A phenylalanine set between two glutamates on a β-strand was the most distinctive residue of this site, offering an aromatic surface in largely acidic surroundings. The target was a bacterial aminoglycoside phosphotransferase domain-containing protein, and the binder an antibody Fv. Every structure and binding effect described here was predicted by computation, not measured.

Target sequence: MASYVLLLKEFENDESVIYKFGPNENVMGKIELNKITRKFSELEGIPDPSIPSKFYFDRAAQRLAVCLVREGGIFPERTAFES

Starting Fv: VH: EVQLVESGGGLVKPGGSLRLSCAASGFTVNDHSMHWVRQTPEKRLEWVATIPRGTDVGYFPDSVKGRFTISRDNAKNSLYLQMNSLRAEDTAVYYCARDYNNYRQGIYFVMDVWGQGTTVTVSS VL: DIVMTQTPLSLSVTPGQPASISCKSSQRLSSNSGYTLLNWYLQKPGQSPQLLIYYASKRYSGVPDRFSGSGSGTDFTLKISRVEAEDVGVYYCMQFLKYPRTFGGGTKVEIK

Co-folded model of the target and the binder:
């Protein structure tokens, strides 16, 4: 198991969903998925310069893409990327 | 110092076209979701278009879908509304507005700055 | 479409007295994360709309503390604890849970 990315939903409307993402609940950036354009945006990087924010962002995006494409567009309050 | 200034309103016959412009200063248009909202003569506010930050994709209500398009020119830091096949019910004051960005504080989808408006009159 | 219904249509208020404006939505506006997807705007005479309250209850920067918003679900209220002459105008609520984004019909506030 090389990676674990925790996602906690912060906001959702019909256009966008926004999650906090990171290694744990205390160290998190923010990712937005526009559910219509399917565009991912890093709204906030992880607030620890020793942590590779892009690595975590990419995994968070993969988990949310699965929510959108494979899970019927249902976005849970709490989820994770695990590989 | 954040400002939005609309222009391009005027008188037009039904079936005609107009292009509205919104010049932005004090911020980068592409970093914000931008909107057009109109106010009818009866003083009702109606949302008419949104372009989300960093995209070229517009959203519209059914009343204008297919007739209106929304776009940005990032080099001119400007927002546009192209209005085709205009109808009498499109008569309104048209405002542009931006969404406020404060992602650290969790603030989303809040129209904090509006322009002064530009008047469109569609009449025979 | 989510229908937003404001009452009353107009208010005539003696200066210094309170005012209360109701906004009701045809669907719940609360998100699971605790956000309430309703904003309040004021349009003063001859001006464009300006943001007063966001997320039902949070005052925008520079808005006097005599303005307060409350409510969740489908019932929302904007209160002005002591109406001043500068508070005259039309107040609108707006939902942003679903497209099309929709406004209430407005409540005109006047001074007696």
């Amino acid at each position: 198991m090389a990676s674990y990315v925790l996602l906690l939903k912060e906001f959702e409307n019909d256009e966008s969903v926004i999650y906090k993402f990171g290694p744990n609940e205390n160290v998190m950036g923010k990712i937005e998925l526009n559910k219509i354009t399917r565009k991912f945006s890093e709204l906030e990087g992880i607030p620890d310069p020793s942590i590779p924010s892009k690595f975590y962002f990419d995994r968070a995006a993969q988990r949310l893409a699965v929510c959108l494409v494979r899970e019927g567009g249902i976005f849970p309050e709490r989820t994770a990327f695990e590989s | 110092e954040v400002q939005l200034v609309e222009s391009g309103g005027g008188l037009v016959k039904p079936g005609g076209s107009l292009r509205l412009s919104c010049a932005a200063s004090g911020f980068t248009v592409n970093d914000h979701s931008m909107h057009w909202v109109r106010q009818t003569p009866e003083k009702r506010l109606e949302w008419v278009a949104t372009i989300p930050r960093g995209t070229d994709v517009g959203y519209f209500p059914d009343s204008v879908k297919g007739r209106f398009t929304i776009s940005r020119d990032n080099a001119k830091n400007s927002l546009y509304l192209q209005m085709n096949s205009l109808r009498a019910e499109d008569t309104a004051v048209y405002y542009c507005a931006r969404d406020y960005n404060n992602y650290r504080q969790g603030i989303y989808f809040v129209m904090d700055v509006w322009g002064q408006g530009t008047t469109v009159t569609v009449s025979s | 479409d989510i229908v937003m219904t404001q009452t009353p249509l107009s208010l005539s208020v003696t200066p210094g007295q309170p005012a209360s404006i109701s906004c009701k939505s045809s669907q719940r506006l609360s998100s699971n994360s605790g956000y309430t997807l309703l904003n309040w705007y004021l349009q003063k005479p001859g001006q464009s709309p300006q943001l007063l309250i966001y997320y039902a209850s949070k005052r925008y920067s520079g808005v006097p503390d005599r303005f307060s918003g409350s409510g969740s679900g489908t019932d929302f209220t904007l209160k002005i604890s002591r109406v001043e002459a500068e508070d005259v105008g039309v107040y609108y609520c707006m939902q942003f849970l679903k497209y099309p984004r929709t406004f209430g019909g407005g409540t005109k506030v006047e001074i007696k």

Numbering is sequential along each chain; antibody residues are marked heavy or light, and unmarked residues belong to the target. At the start, CDR-H3, CDR-L1 and CDR-L3 converged on that phenylalanine, F11. CDR-L3 also followed the turn at D14 and E15, CDR-H3 extended to L43 and E44, and CDR-H2 met residues including E32, I36 and T37.

## Heavy R104N

Heavy R104 in CDR-H3 held E44 through a salt bridge and a backbone hydrogen bond. With asparagine there, predicted binding was far weaker, and the starting design remained the current lead. The mutant could not be placed reliably on the target, so the lost charge pairing was only a plausible explanation.

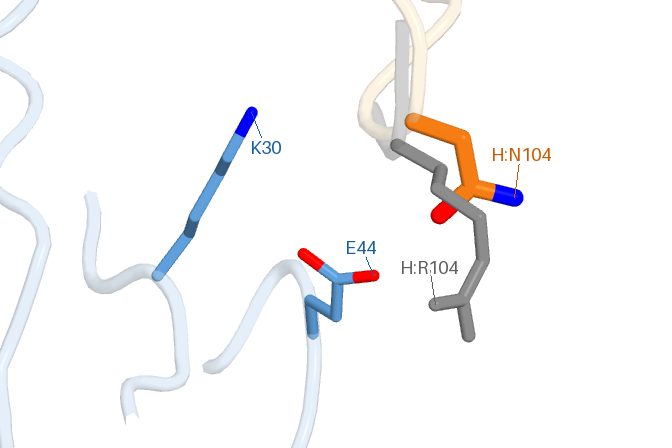
Heavy R104N near K30 and E44, with the old side chain gray, the new one orange and target residues blue. Dashes in these pictures mark polar contacts in a single prediction; only those that persist from model to model count as bonds in the text.

## Light S33E

Light S33 in CDR-L1 only grazed K9, E10, F11 and E77. The glutamate mutant ranked about level with the current lead and was not kept. It lay against K9 and E10 and formed a salt bridge with K9, but repulsion from nearby E77 may have cancelled the benefit.

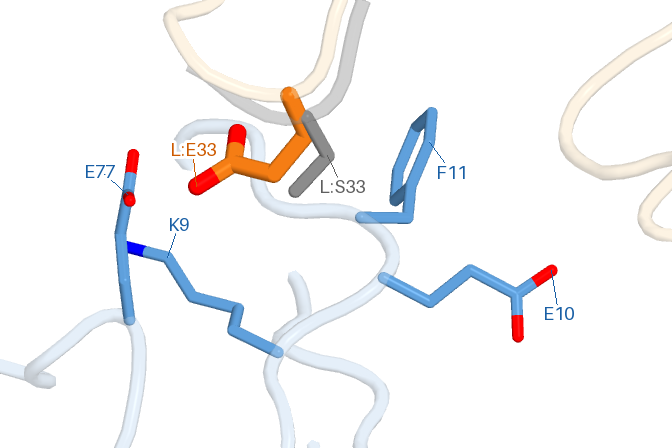
Light S33E with K9, E10, F11 and E77.

## Light S31K

Lysine replaced light S31, which had made marginal contact with E12. This mutant was predicted to bind better and became the current lead. The longer side chain rested against E12, though without a salt bridge, so the gain could not simply be assigned to charge.

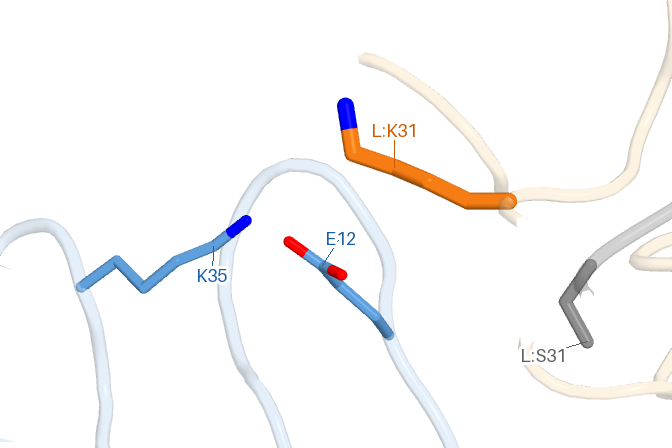
Light S31K with E12 and K35.

## Light K98R

Light K98 in CDR-L3, lying against D14, was changed to arginine. Predicted binding was essentially unchanged, and lysine stayed. Arginine made the same contact, suggesting that either long, basic side chain could serve.

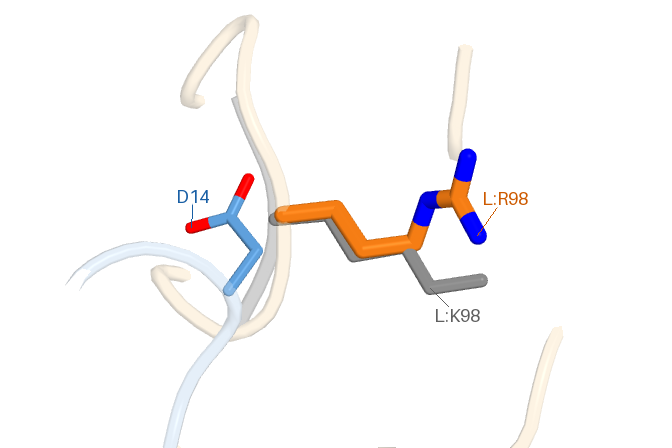
Light K98R beside D14.

## Light Y99I

Light Y99 hydrogen-bonded to E15, touched E15 and I36, and bonded to D14 through its backbone. The isoleucine mutant outperformed the current lead in silico and took its place.

Isoleucine kept the backbone bond and fitted against D14, E15 and I36, while heavy Y59 gained a hydrogen bond to E15. A compact, branched side chain probably suited this turn better, even though light R101 lost its salt bridge to D14 and light K31 its contact with E12.

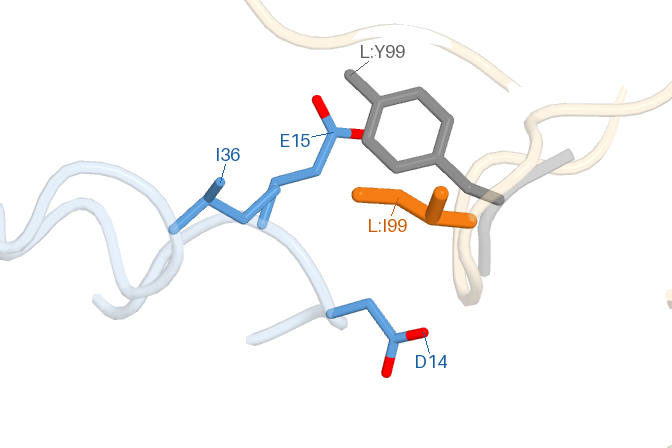
Light Y99I with D14, E15 and I36.

## Heavy Y103E

Heavy Y103 lay across L43 and E44, its backbone hydrogen-bonded to K30. The glutamate replacement ranked far worse and was dropped. It only skimmed E42, L43 and E44, and despite some new contacts elsewhere, the hydrogen bonds from heavy R104 to E44 and heavy Y108 to E10 disappeared. A carboxylate was probably both a poor cover for leucine and unwelcome among glutamates.

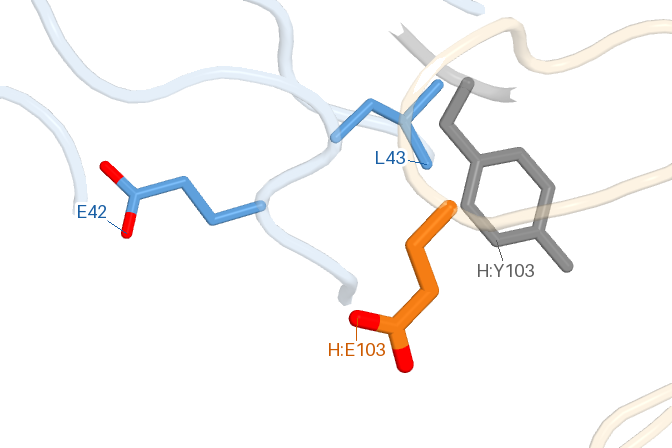
Heavy Y103E near E42 and L43, with the old binder overlaid on the new pose.

## Heavy F109H

Heavy F109 in CDR-H3 touched F11, N13, E15 and S16. With histidine in its place, the Fv was predicted to bind more tightly, and the replacement was carried forward. The imidazole stayed against F11 and added hydrogen bonds to S16 and E32, so a polar ring appeared to match this partly polar patch. Elsewhere, heavy T55 met K39 and light K31 regained E12, while light F96 left F11.

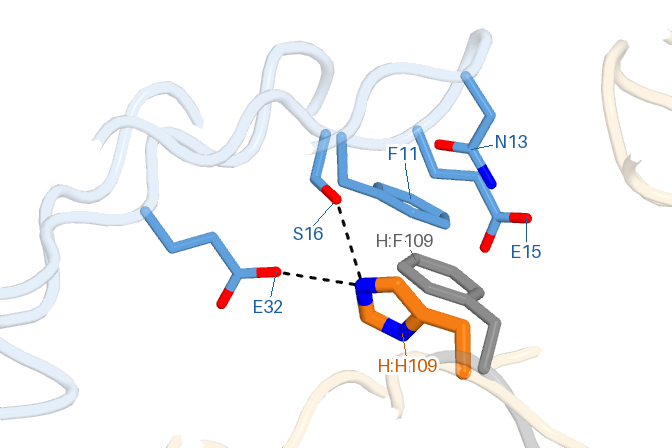
Heavy F109H with F11, N13, E15, S16 and E32.

## Heavy Y103R

Heavy Y103, still covering L43 and E44, was next changed to arginine. Predicted binding was weaker, so tyrosine stayed. Arginine preserved the backbone bond to K30 and the contact with L43, but not that with E44, and heavy R104 again lost its backbone bond. Since both charges fared poorly, the flat ring was probably what mattered.

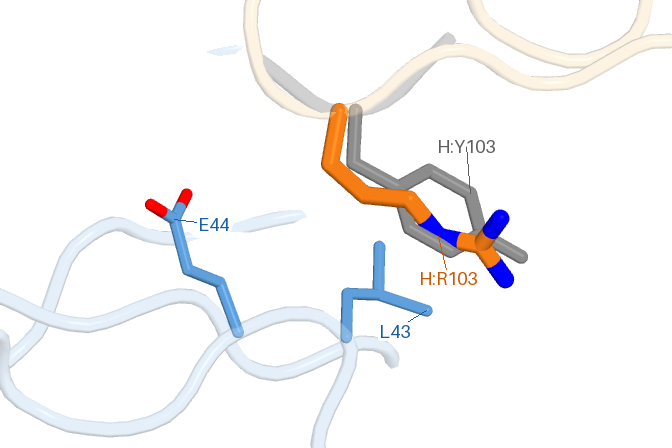
Heavy Y103R with L43 and E44.

## Heavy R53W

Tryptophan replaced heavy R53, the CDR-H2 salt-bridge partner of E32. The mutant ranked about the same and was set aside. Its indole hydrogen-bonded to E32 and leaned on S41 and L43, which may have repaid the loss of the ion pair.

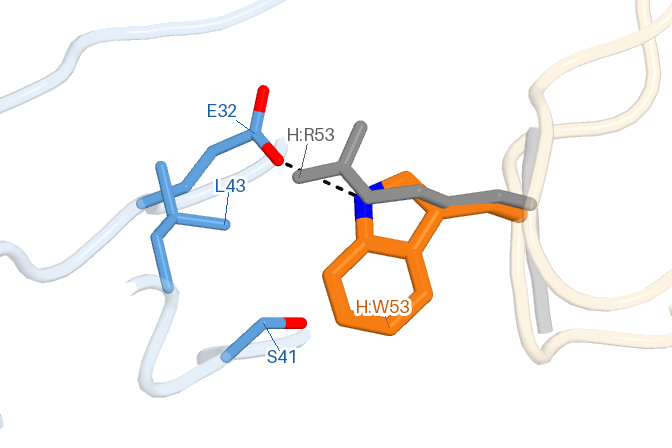
Heavy R53W with E32, S41 and L43.

## Light S33R

In the current lead, light S33 now touched E10 and hydrogen-bonded to that residue's backbone. Arginine made no appreciable difference to predicted binding and was not adopted. It found no lasting partner on the target, but a new hydrogen bond from light N32 to the E12 backbone may have compensated.

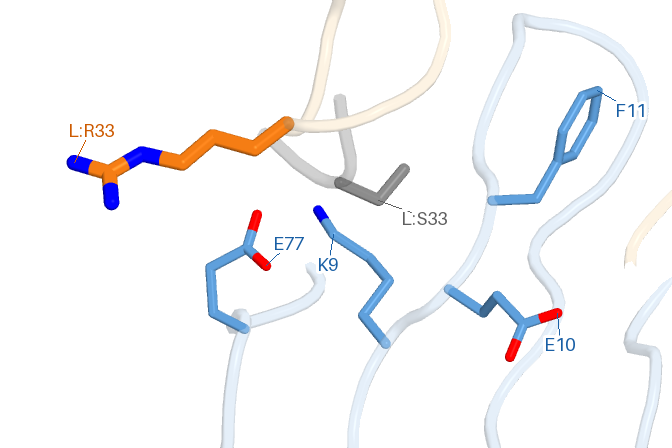
Light S33R with K9, E10, F11 and E77.

## Light I99Y

Light I99, seated against D14, E15 and I36, was returned to tyrosine. This mutant underperformed in silico, and isoleucine was retained. Tyrosine recovered its hydrogen bond to E15 but missed I36, while heavy Y59 lost its own bond to E15. The result supported the inference that the smaller residue let both antibody chains fit around this glutamate.

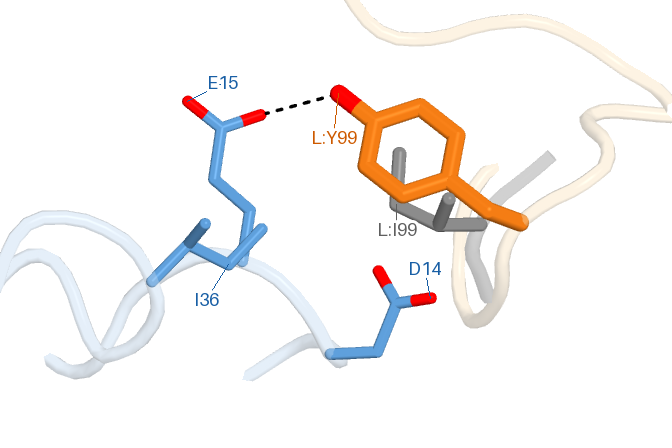
Light I99Y with D14, E15 and I36.

## Light Y55D

Light Y55 in CDR-L2 rested on F11. The aspartate mutant was predicted to bind worse and was discarded. The short side chain made no stable target contact, and light Y35, light N32 and heavy R104 also lost interactions. Trading aromatic cover of F11 for a negative charge near an acidic surface was the likely cost.

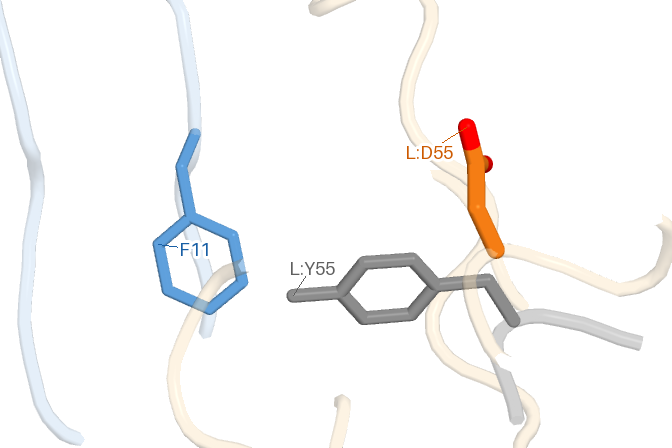
Light Y55D beside F11.

## Heavy V57T

Heavy V57 in CDR-H2, in contact with T37, became threonine. The ranking hardly moved, and valine remained. The similarly shaped threonine met T37 too, with no apparent benefit from its hydroxyl.

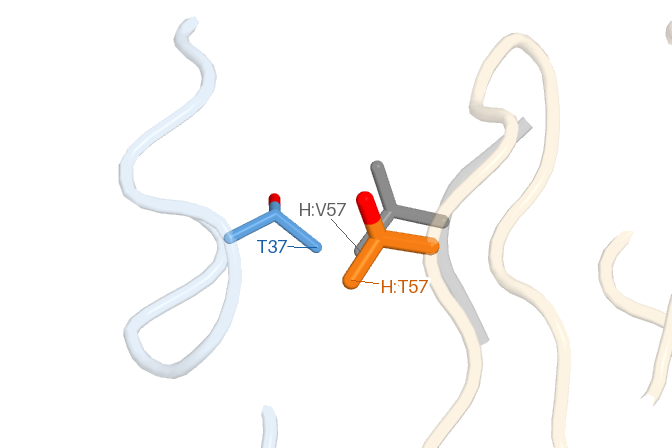
Heavy V57T beside T37.

## Heavy Y108W

Heavy Y108 hydrogen-bonded to E10 and K30 while nestling against E10, F11 and I18. With tryptophan, the Fv was predicted to bind far more weakly, so the current lead stood. The larger ring touched F11, I18, K30 and L43 but made neither hydrogen bond, and heavy R104 lost its backbone bond to E44. The position seemed to need tyrosine's hydroxyl, its size or both.

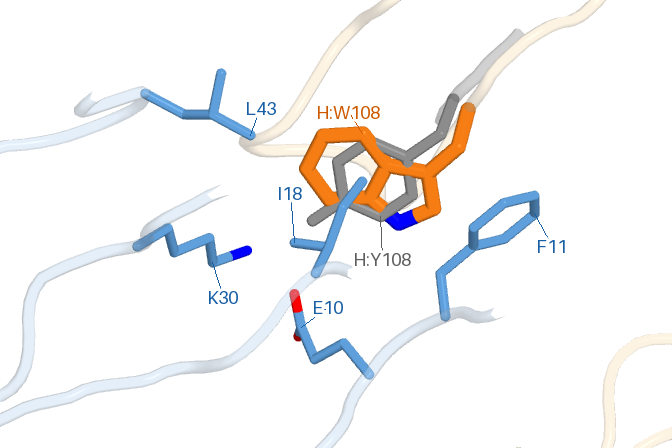
Heavy Y108W with E10, F11, I18, K30 and L43.

## Light N32S

Serine replaced light N32, which sat against E77. The mutant performed on a par with the current lead in silico and was not taken forward. Serine hydrogen-bonded to E77, apparently an even exchange for the earlier contact.

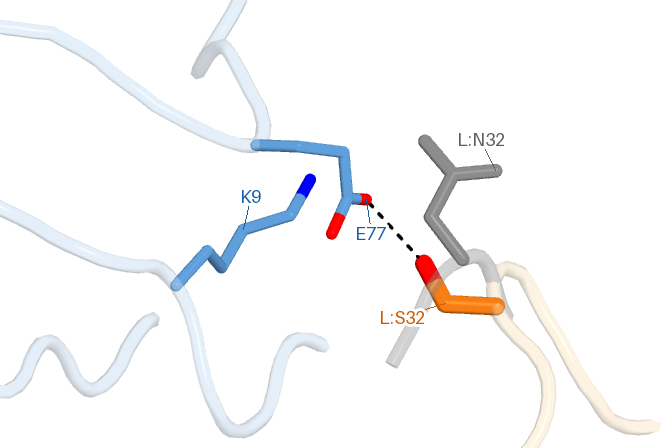
Light N32S with K9 and E77.

## Light K31A

Light K31, lying along E12, was shortened to alanine. Predicted binding held about steady, and lysine was kept. Alanine scarcely reached E12, which suggested that neither this contact nor the positive charge was essential. The contacts left the earlier advantage over serine unexplained.

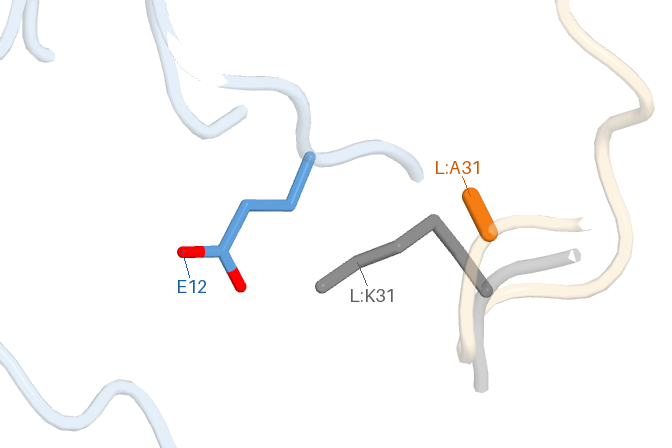
Light K31A beside E12.

## The final design and what the site favored

The best design carried light S31K + light Y99I + heavy F109H. It ranked far better than the starting Fv, and its interface was predicted with confidence.

Final Fv: VH: EVQLVESGGGLVKPGGSLRLSCAASGFTVNDHSMHWVRQTPEKRLEWVATIPRGTDVGYFPDSVKGRFTISRDNAKNSLYLQMNSLRAEDTAVYYCARDYNNYRQGIYHVMDVWGQGTTVTVSS VL: DIVMTQTPLSLSVTPGQPASISCKSSQRLSKNSGYTLLNWYLQKPGQSPQLLIYYASKRYSGVPDRFSGSGSGTDFTLKISRVEAEDVGVYYCMQFLKIPRTFGGGTKVEIK

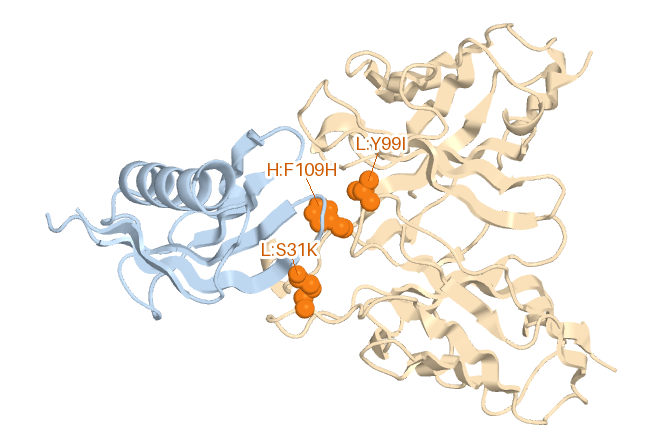
The final complex, with the target pale blue, the binder pale orange and side chains that differ from the start as orange spheres.

The predictions favored a CDR-H3 with tyrosine at heavy 103 over L43 and E44, tyrosine at heavy 108 linking E10 and K30, and histidine at heavy 109 touching F11 while bonding to S16 and E32. They also strongly preferred arginine to asparagine at heavy 104, although only its backbone bond to E44 remained in the final model. Every mutant seen to lose that bond ranked worse.

On the light chain, the models preferred an aromatic ring at light 55 against F11 and a compact hydrophobic residue at light 99 beside D14, E15 and I36. Light 31 did as well with alanine as with lysine. Light 32, 33 and 98 and heavy 53 and 57 tolerated the replacements tried, without gain.

The predictions argued against putting acids in place of contacting tyrosines, enlarging the ring at heavy 108, or adding positive charge merely because the site was acidic. They favored close fit and well-placed hydrogen bonds around F11 and the neighboring turn.